# Swapping side chains on a minibinder for a DUF309 protein

The target is a bacterial DUF309 domain-containing protein, or possibly one domain of it. Its site combines an N-terminal loop with helices bearing aromatic, aliphatic and charged side chains. All structures and effects here come from computation, not experiment.

Target sequence: MSAPVPTTDPGFPAQWLELAEGICERFYEEFPDHDERYGERGRAYCAHDNAYLVAWLVDALGLAGHASFARNVSWLRGLLEARNFPMEAFRRNLTLVGDAVTRVRPDDAETIARLVAAAGES

Starting binder, 88 residues: MLSEEEKREIRELMFKAAVEEIKKRYPELSEEIAEEGAEVVLEEFGKDYSAELFEKLAENVFETGNESKIKMLMERLISEGVVEDFLN

Structure prediction before any mutation:
Amino acid sequence: MSAPVPTTDPGFPAQWLELAEGICERFYEEFPDHDERYGERGRAYCAHDNAYLVAWLVDALGLAGHASFARNVSWLRGLLEARNFPMEAFRRNLTLVGDAVTRVRPDDAETIARLVAAAGES
Amino acid sequence: MLSEEEKREIRELMFKAAVEEIKKRYPELSEEIAEEGAEVVLEEFGKDYSAELFEKLAENVFETGNESKIKMLMERLISEGVVEDFLN
């Protein structure tokens, strides 16, 4: 039996969980080889990580402050690099996160684009 | 940059988060066994990840008060099978 898959913190708003699911649907459309490479566990990791990324981006638009997103992303990048996850895919995933949050926060679109760009270049 | 007390506080938060996650995934385990599993999880973190990653985590938690990265980390580490290896 392989290791259990990650679970998403049940305290996240349902809307953030729905955004994360949509992000992963688009991610796997763009990187279909990840389905074969990582299997069902890969999709669970995708949903897990993206729920946190959505939450972190929304928080950065509010009380946590703009710089917080890049700091959280930098830390997550370190975890993924330690496990040899491809950084090109990670950077594209960040763009998908920005797109998803922009759809529910359209007035913040320009700020979101800047925060995602800064996080991806760090 | 972090004091030894600050580092200890973060390790305690990591330990608590690991115990909570282990109990969530393996509800049949006694508290004592869950705590032993959490110690193994933290030990594997120290072997697998640099002191720099720990420092980044600790500084961010103290700066923001946001423990979400600790929760995320424990969820990922425990999903890698460390506790199952410990139990077997």

Every swap is in the binder, and each trial is compared with the baseline, the best design so far.

## Trial 1

What does K24Y/R76M/E80R do? It is predicted to diminish binding, and the binder cannot be placed reliably. On helix 4, Arg76 and Glu80 normally form salt bridges with the target's Asp49 and Arg83. Removing one charge and reversing the other probably costs both.

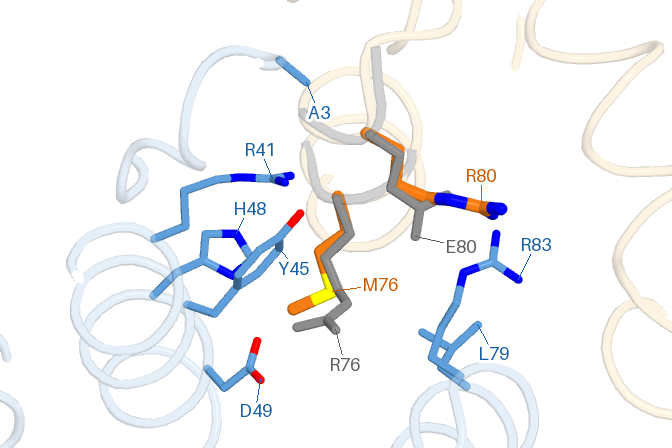
R76M and E80R, overlaid on the earlier pose near target Asp49 and Arg83, with old side chains gray, new ones orange and target residues blue. Dashes in these pictures mark polar contacts in a single prediction; the discussion ignores those that don't recur across predictions.

## Trial 2

How does L57P/N66Q/S68A fare? It is less likely to bind, by the model, and its position is uncertain. Proline may distort helix 3 where Leu57 meets target Trp75, while alanine lacks the hydroxyl that Ser68 offers target Trp56.

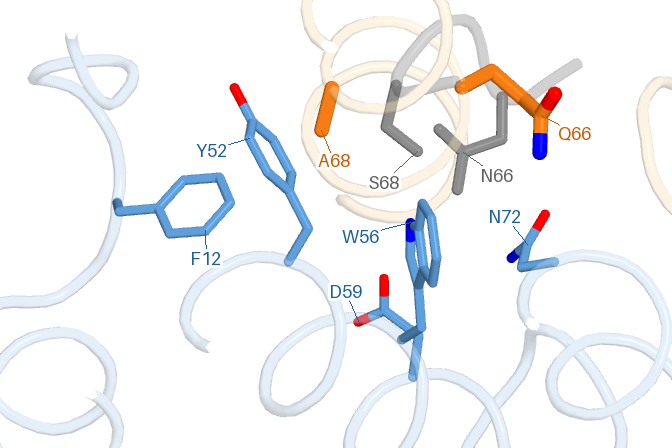
S68A and N66Q with target Tyr52, Trp56 and Asp59.

## Trial 3

What follows from E35L/L53F/N60Q? Predicted binding diminishes, with no dependable pose. Of the replaced residues, only Leu53 on helix 3 makes firm contact, lying against target Trp75 and Gly78. A rigid ring may fit poorly there.

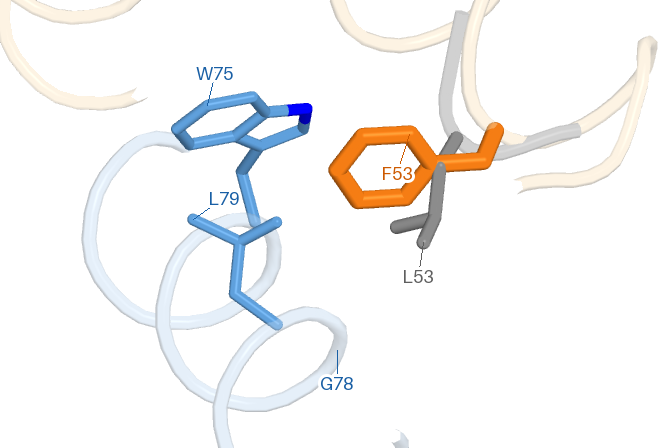
L53F, overlaid on the earlier pose, with target Trp75, Gly78 and Leu79.

## Trial 4

How does helix 4 take S68W/K71M/S79F? The model finds binding less likely and settles on no arrangement. Methionine cannot keep Lys71's salt bridge to target Asp9. Large rings also replace small serines, possibly crowding target Trp56 and the Val5, Pro6 and Tyr45 cluster.

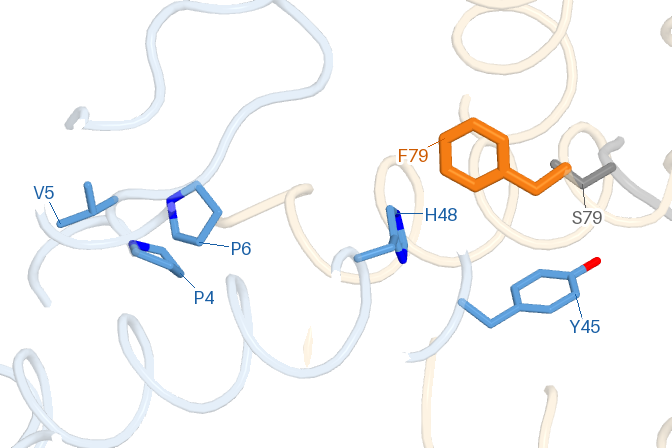
S79F with target Val5, Pro6 and Tyr45.

## Trial 5

What about L57R/N66F/L73V? These swaps are predicted to diminish binding, and the pose is unresolved. Leu57 and Leu73 both cover target Trp75, with Leu73 also reaching target Leu79. Adding charge and shortening a side chain could spoil this hydrophobic patch.

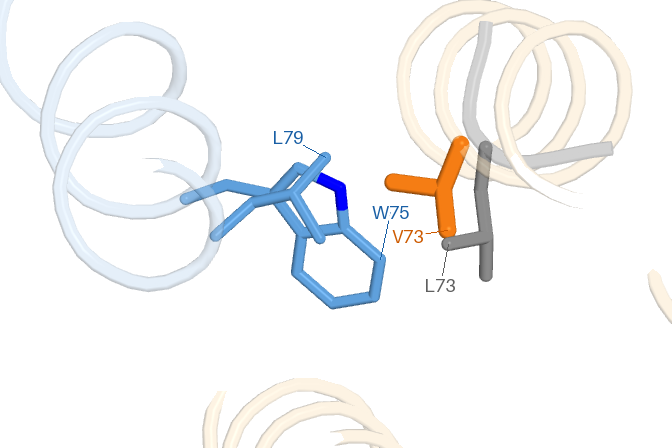
L73V with target Trp75 and Leu79.

## Trial 6

Does E21M/S68A change anything? Binding becomes less likely, by the model, and placement is unreliable. Glu21 on helix 1 has no lasting contact in this baseline, so suspicion falls on Ser68's lost hydrogen bond to target Trp56, though that swap is not tested alone.

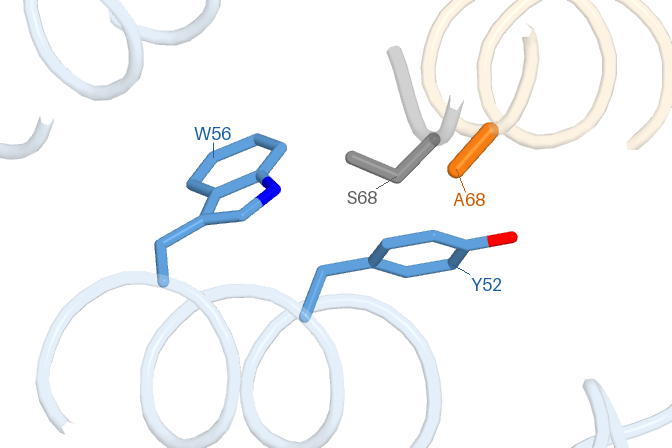
S68A with target Tyr52 and Trp56.

## Trial 7

What is the effect of Y49F/L53N? Expected binding diminishes, without a trustworthy pose. Phenylalanine lacks the hydroxyl with which loop residue Tyr49 can hydrogen-bond to target Arg83. Polar asparagine probably suits target Trp75 less well than Leu53 does.

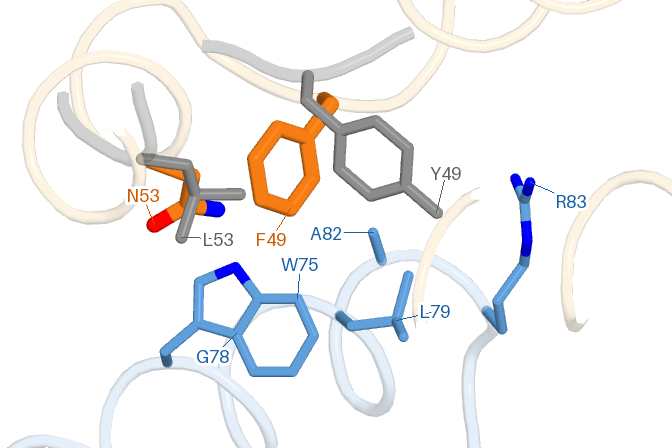
Y49F and L53N with target Trp75, Leu79 and Arg83.

## Trial 8

Where does K56Q/L57M/S79A lead? It is predicted to boost binding greatly, and all three swaps enter the baseline. On helix 3, Gln56 gives up lysine's hydrogen bond to target Ser74, while Met57 stays against target Trp75. Ala79 only grazes the target, and Arg76 gains a backbone hydrogen bond with target Tyr45.

Flexible methionine and small alanine may let the helices settle better, but the contacts do not explain so large a gain.

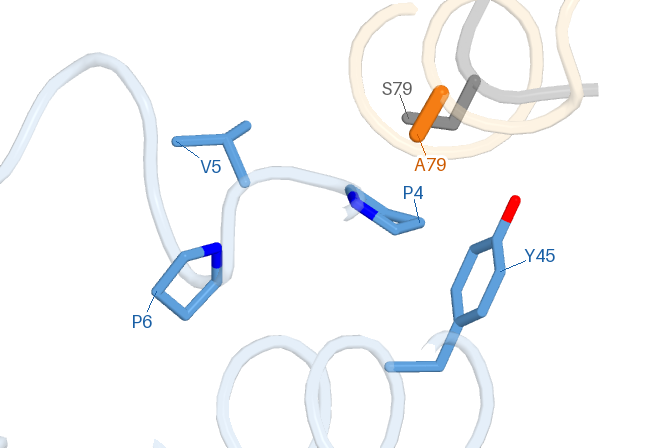
S79A with target Pro4, Val5, Pro6 and Tyr45.

## Trial 9

What happens with S68P/R76Y? The binder is far less likely to bind, by the model, and has no clear pose. Tyrosine cannot reproduce Arg76's salt bridge to target Asp49. Proline may also disturb the start of helix 4, where Ser68 rests against target Tyr52.

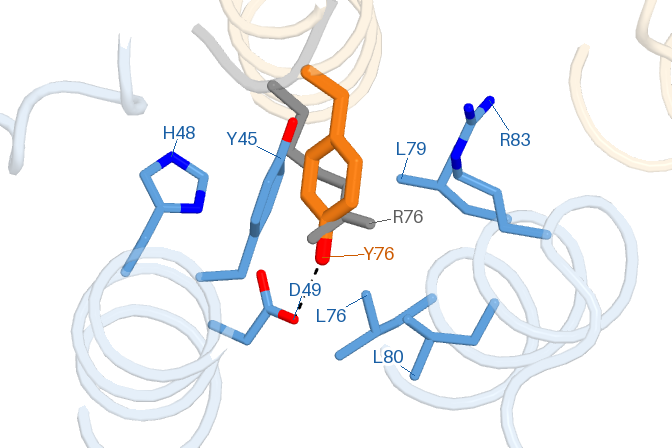
R76Y with target Tyr45, His48 and Asp49.

## Trial 10

How does Y49W/Q56V/M72L compare? Predicted binding diminishes sharply, leaving the placement in doubt. Met72 on helix 4 nestles among target His48, Asp49, Tyr52, Trp56 and Leu76, where branched leucine may fit badly. Tryptophan also alters the ring facing target Leu79, Ala82 and Arg83.

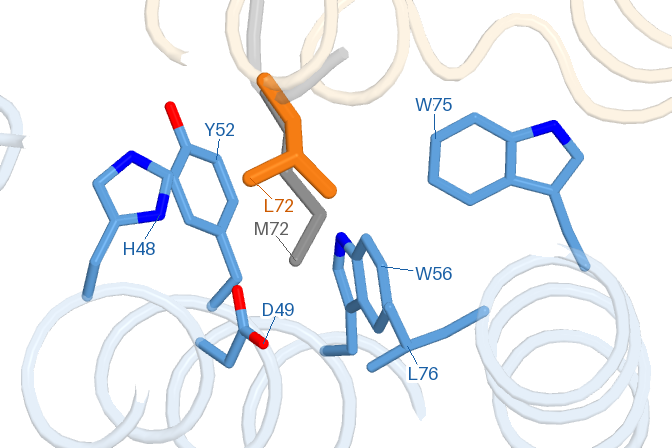
M72L with target His48, Tyr52, Trp56 and Leu76.

## Trial 11

What comes of E67L/K69M? The pair is predicted to boost binding and joins the baseline. Met69 on helix 4 loses lysine's hydrogen bond to target Asn72 but still lies against that residue and target Trp75. An uncharged chain plausibly suits the aromatic surface better. Loop position 67 makes no lasting contact either way, though it could contribute indirectly.

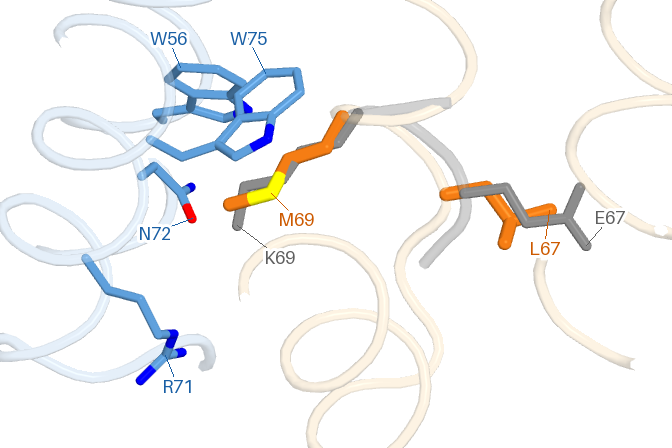
K69M and E67L with target Trp56, Asn72 and Trp75.

## Trial 12

What does R25Q/E28Q/M72R bring? Binding is much less likely, by the model. Arg72 gains a salt bridge to target Asp49 and a hydrogen bond to His48, but abandons methionine's contacts with target Trp56 and Leu76. On helix 1, Gln25 loses arginine's hydrogen bonds to the target backbone at Ala3 and Val5. The new polar contacts apparently cannot offset the losses.

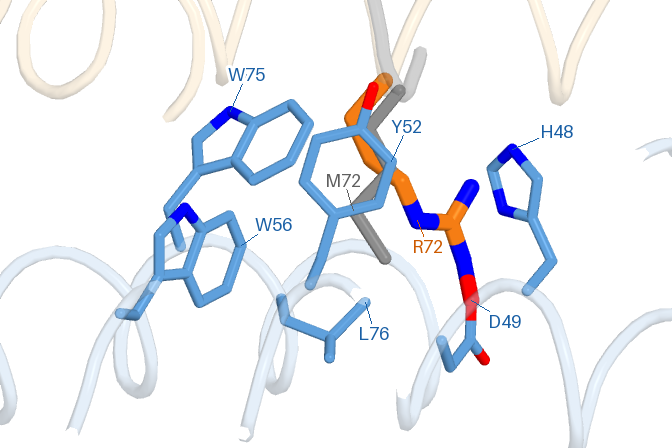
M72R with target His48, Asp49, Trp56 and Leu76.

## Trial 13

How does the design respond to N66Y/E84K? These swaps are predicted to diminish binding. Glu84 on helix 5 hydrogen-bonds to target Ser2, whereas lysine finds no stable partner. Loop position 66 merely brushes target Asp59 before and after, making the charge reversal the likelier cause.

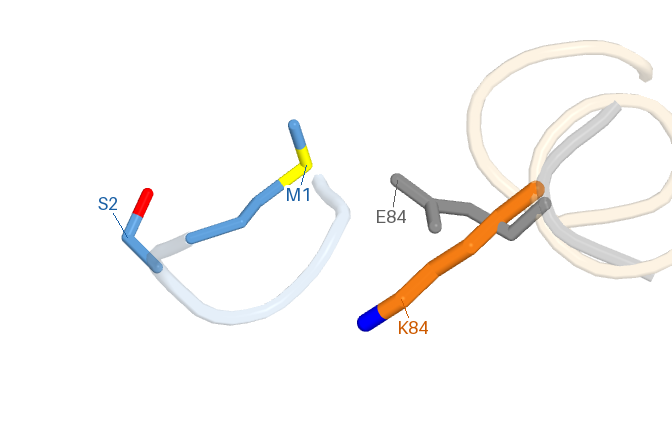
E84K with target Met1 and Ser2.

## Trial 14

What results from Y49V/M69W? Modelled binding diminishes greatly, and no reliable pose emerges. Valine has neither Tyr49's reach nor its hydroxyl for target Arg83. Tryptophan may be too bulky for Met69's place beside target Asn72 and Trp75.

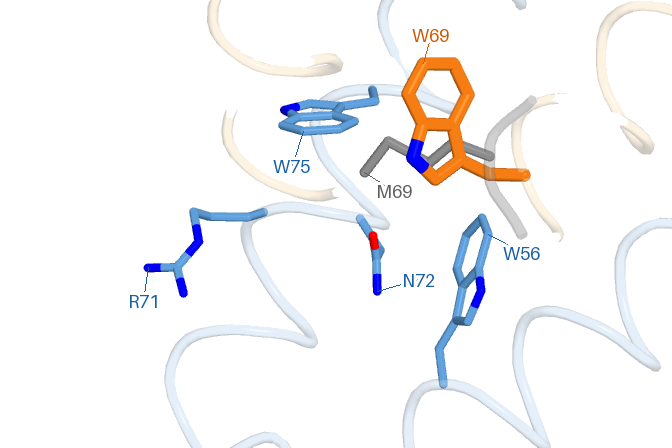
M69W with target Asn72 and Trp75.

## Trial 15

What difference does R25I/Y26W/A79V make? Predicted binding is about the same, so the baseline stands. Ile25 trades backbone hydrogen bonds for contact with target Pro6, and Trp26 loses tyrosine's contact with target Ser2. Val79 shifts from target Val5 and Pro6 to Ala44 and Tyr45, keeping the backbone hydrogen bond to Arg41. Gains and losses seem to balance.

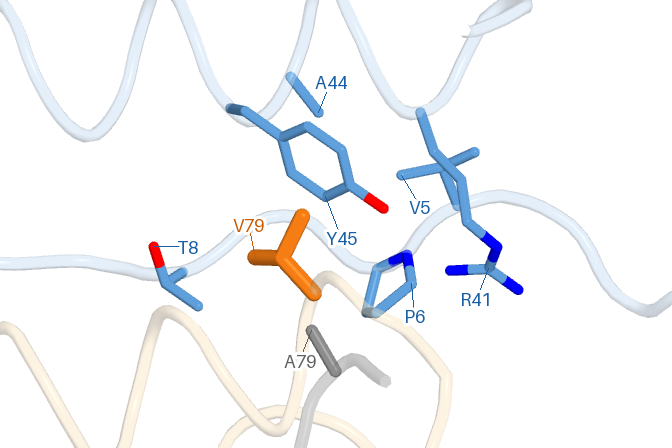
A79V with target Arg41, Ala44 and Tyr45.

## Trial 16

Does G37A/S50P matter? The model sees essentially no change in binding, and neither swap is kept. Position 37 on helix 2 has no lasting target contact, and loop residue Pro50 only skims target Ala82. Both appear peripheral.

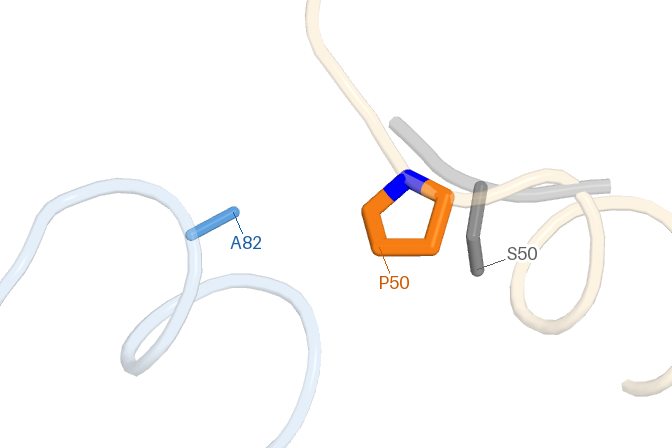
S50P with target Ala82.

## Trial 17

How does E21M/L53I/L73Q turn out? It is far less likely to bind, by the model, with an uncertain pose. Methionine forfeits the hydrogen bond Glu21 now makes to target Thr7. Differently branched isoleucine and polar glutamine probably disrupt the leucines' fit against target Trp75 and Leu79.

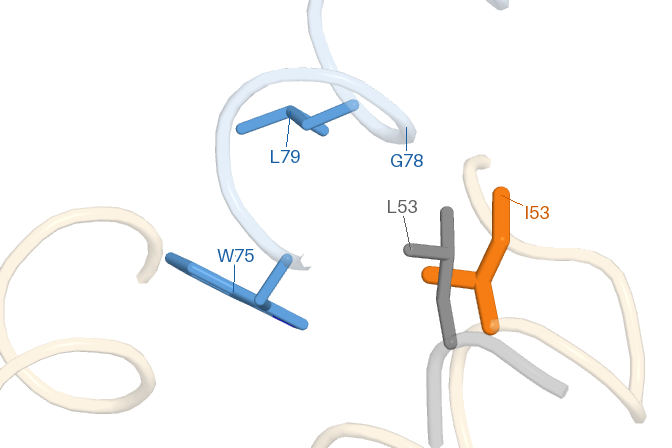
L53I with target Trp75, Gly78 and Leu79.

## The resulting design

The best design carries K56Q/L57M/E67L/K69M/S79A. Its modelled interface is confident, and it is predicted to bind far better than the start.

Final sequence: MLSEEEKREIRELMFKAAVEEIKKRYPELSEEIAEEGAEVVLEEFGKDYSAELFEQMAENVFETGNLSMIKMLMERLIAEGVVEDFLN

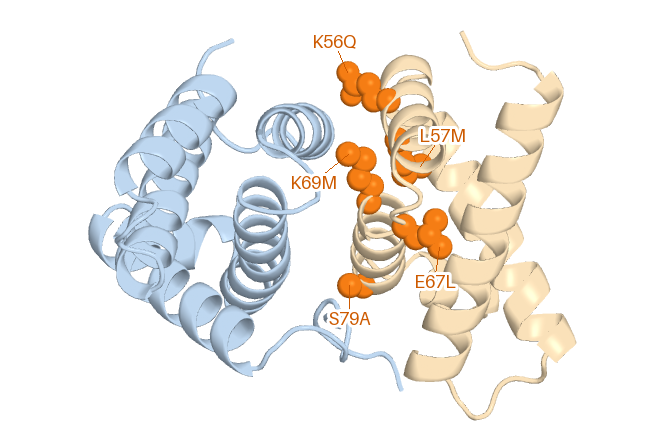
The final complex, with the target pale blue, the binder pale orange and side chains that differ from the start as orange spheres.

## What this target wants

Because swaps come in groups, preferences at single positions are inferences. The predictions favor hydrophobic cover for target Trp75 from the binder's Leu53, Met57, Met69 and Leu73, with flexible Met72 beside target Tyr52 and Trp56. Binder Tyr49 supplies both a ring and a hydroxyl near target Arg83, and small Ser68 hydrogen-bonds to target Trp56.

Around this core, the predictions favor matched charges: binder Arg76 with target Asp49, Lys71 with target Asp9, and Asp48 and Glu80 with target Arg83. Binder Glu75 hydrogen-bonds to target His48 and Tyr52, while Glu21, Arg25 and Glu84 hold the target's N-terminal loop, although Arg25 appears replaceable in some combinations. Binder position 79 suits a small side chain such as alanine or valine.

The predictions disfavor large rings at binder positions 68, 69 and 79, proline at 57 or 68, polar or reshaped replacements for Leu53, Met72 and Leu73, and charge reversals at 80 or 84.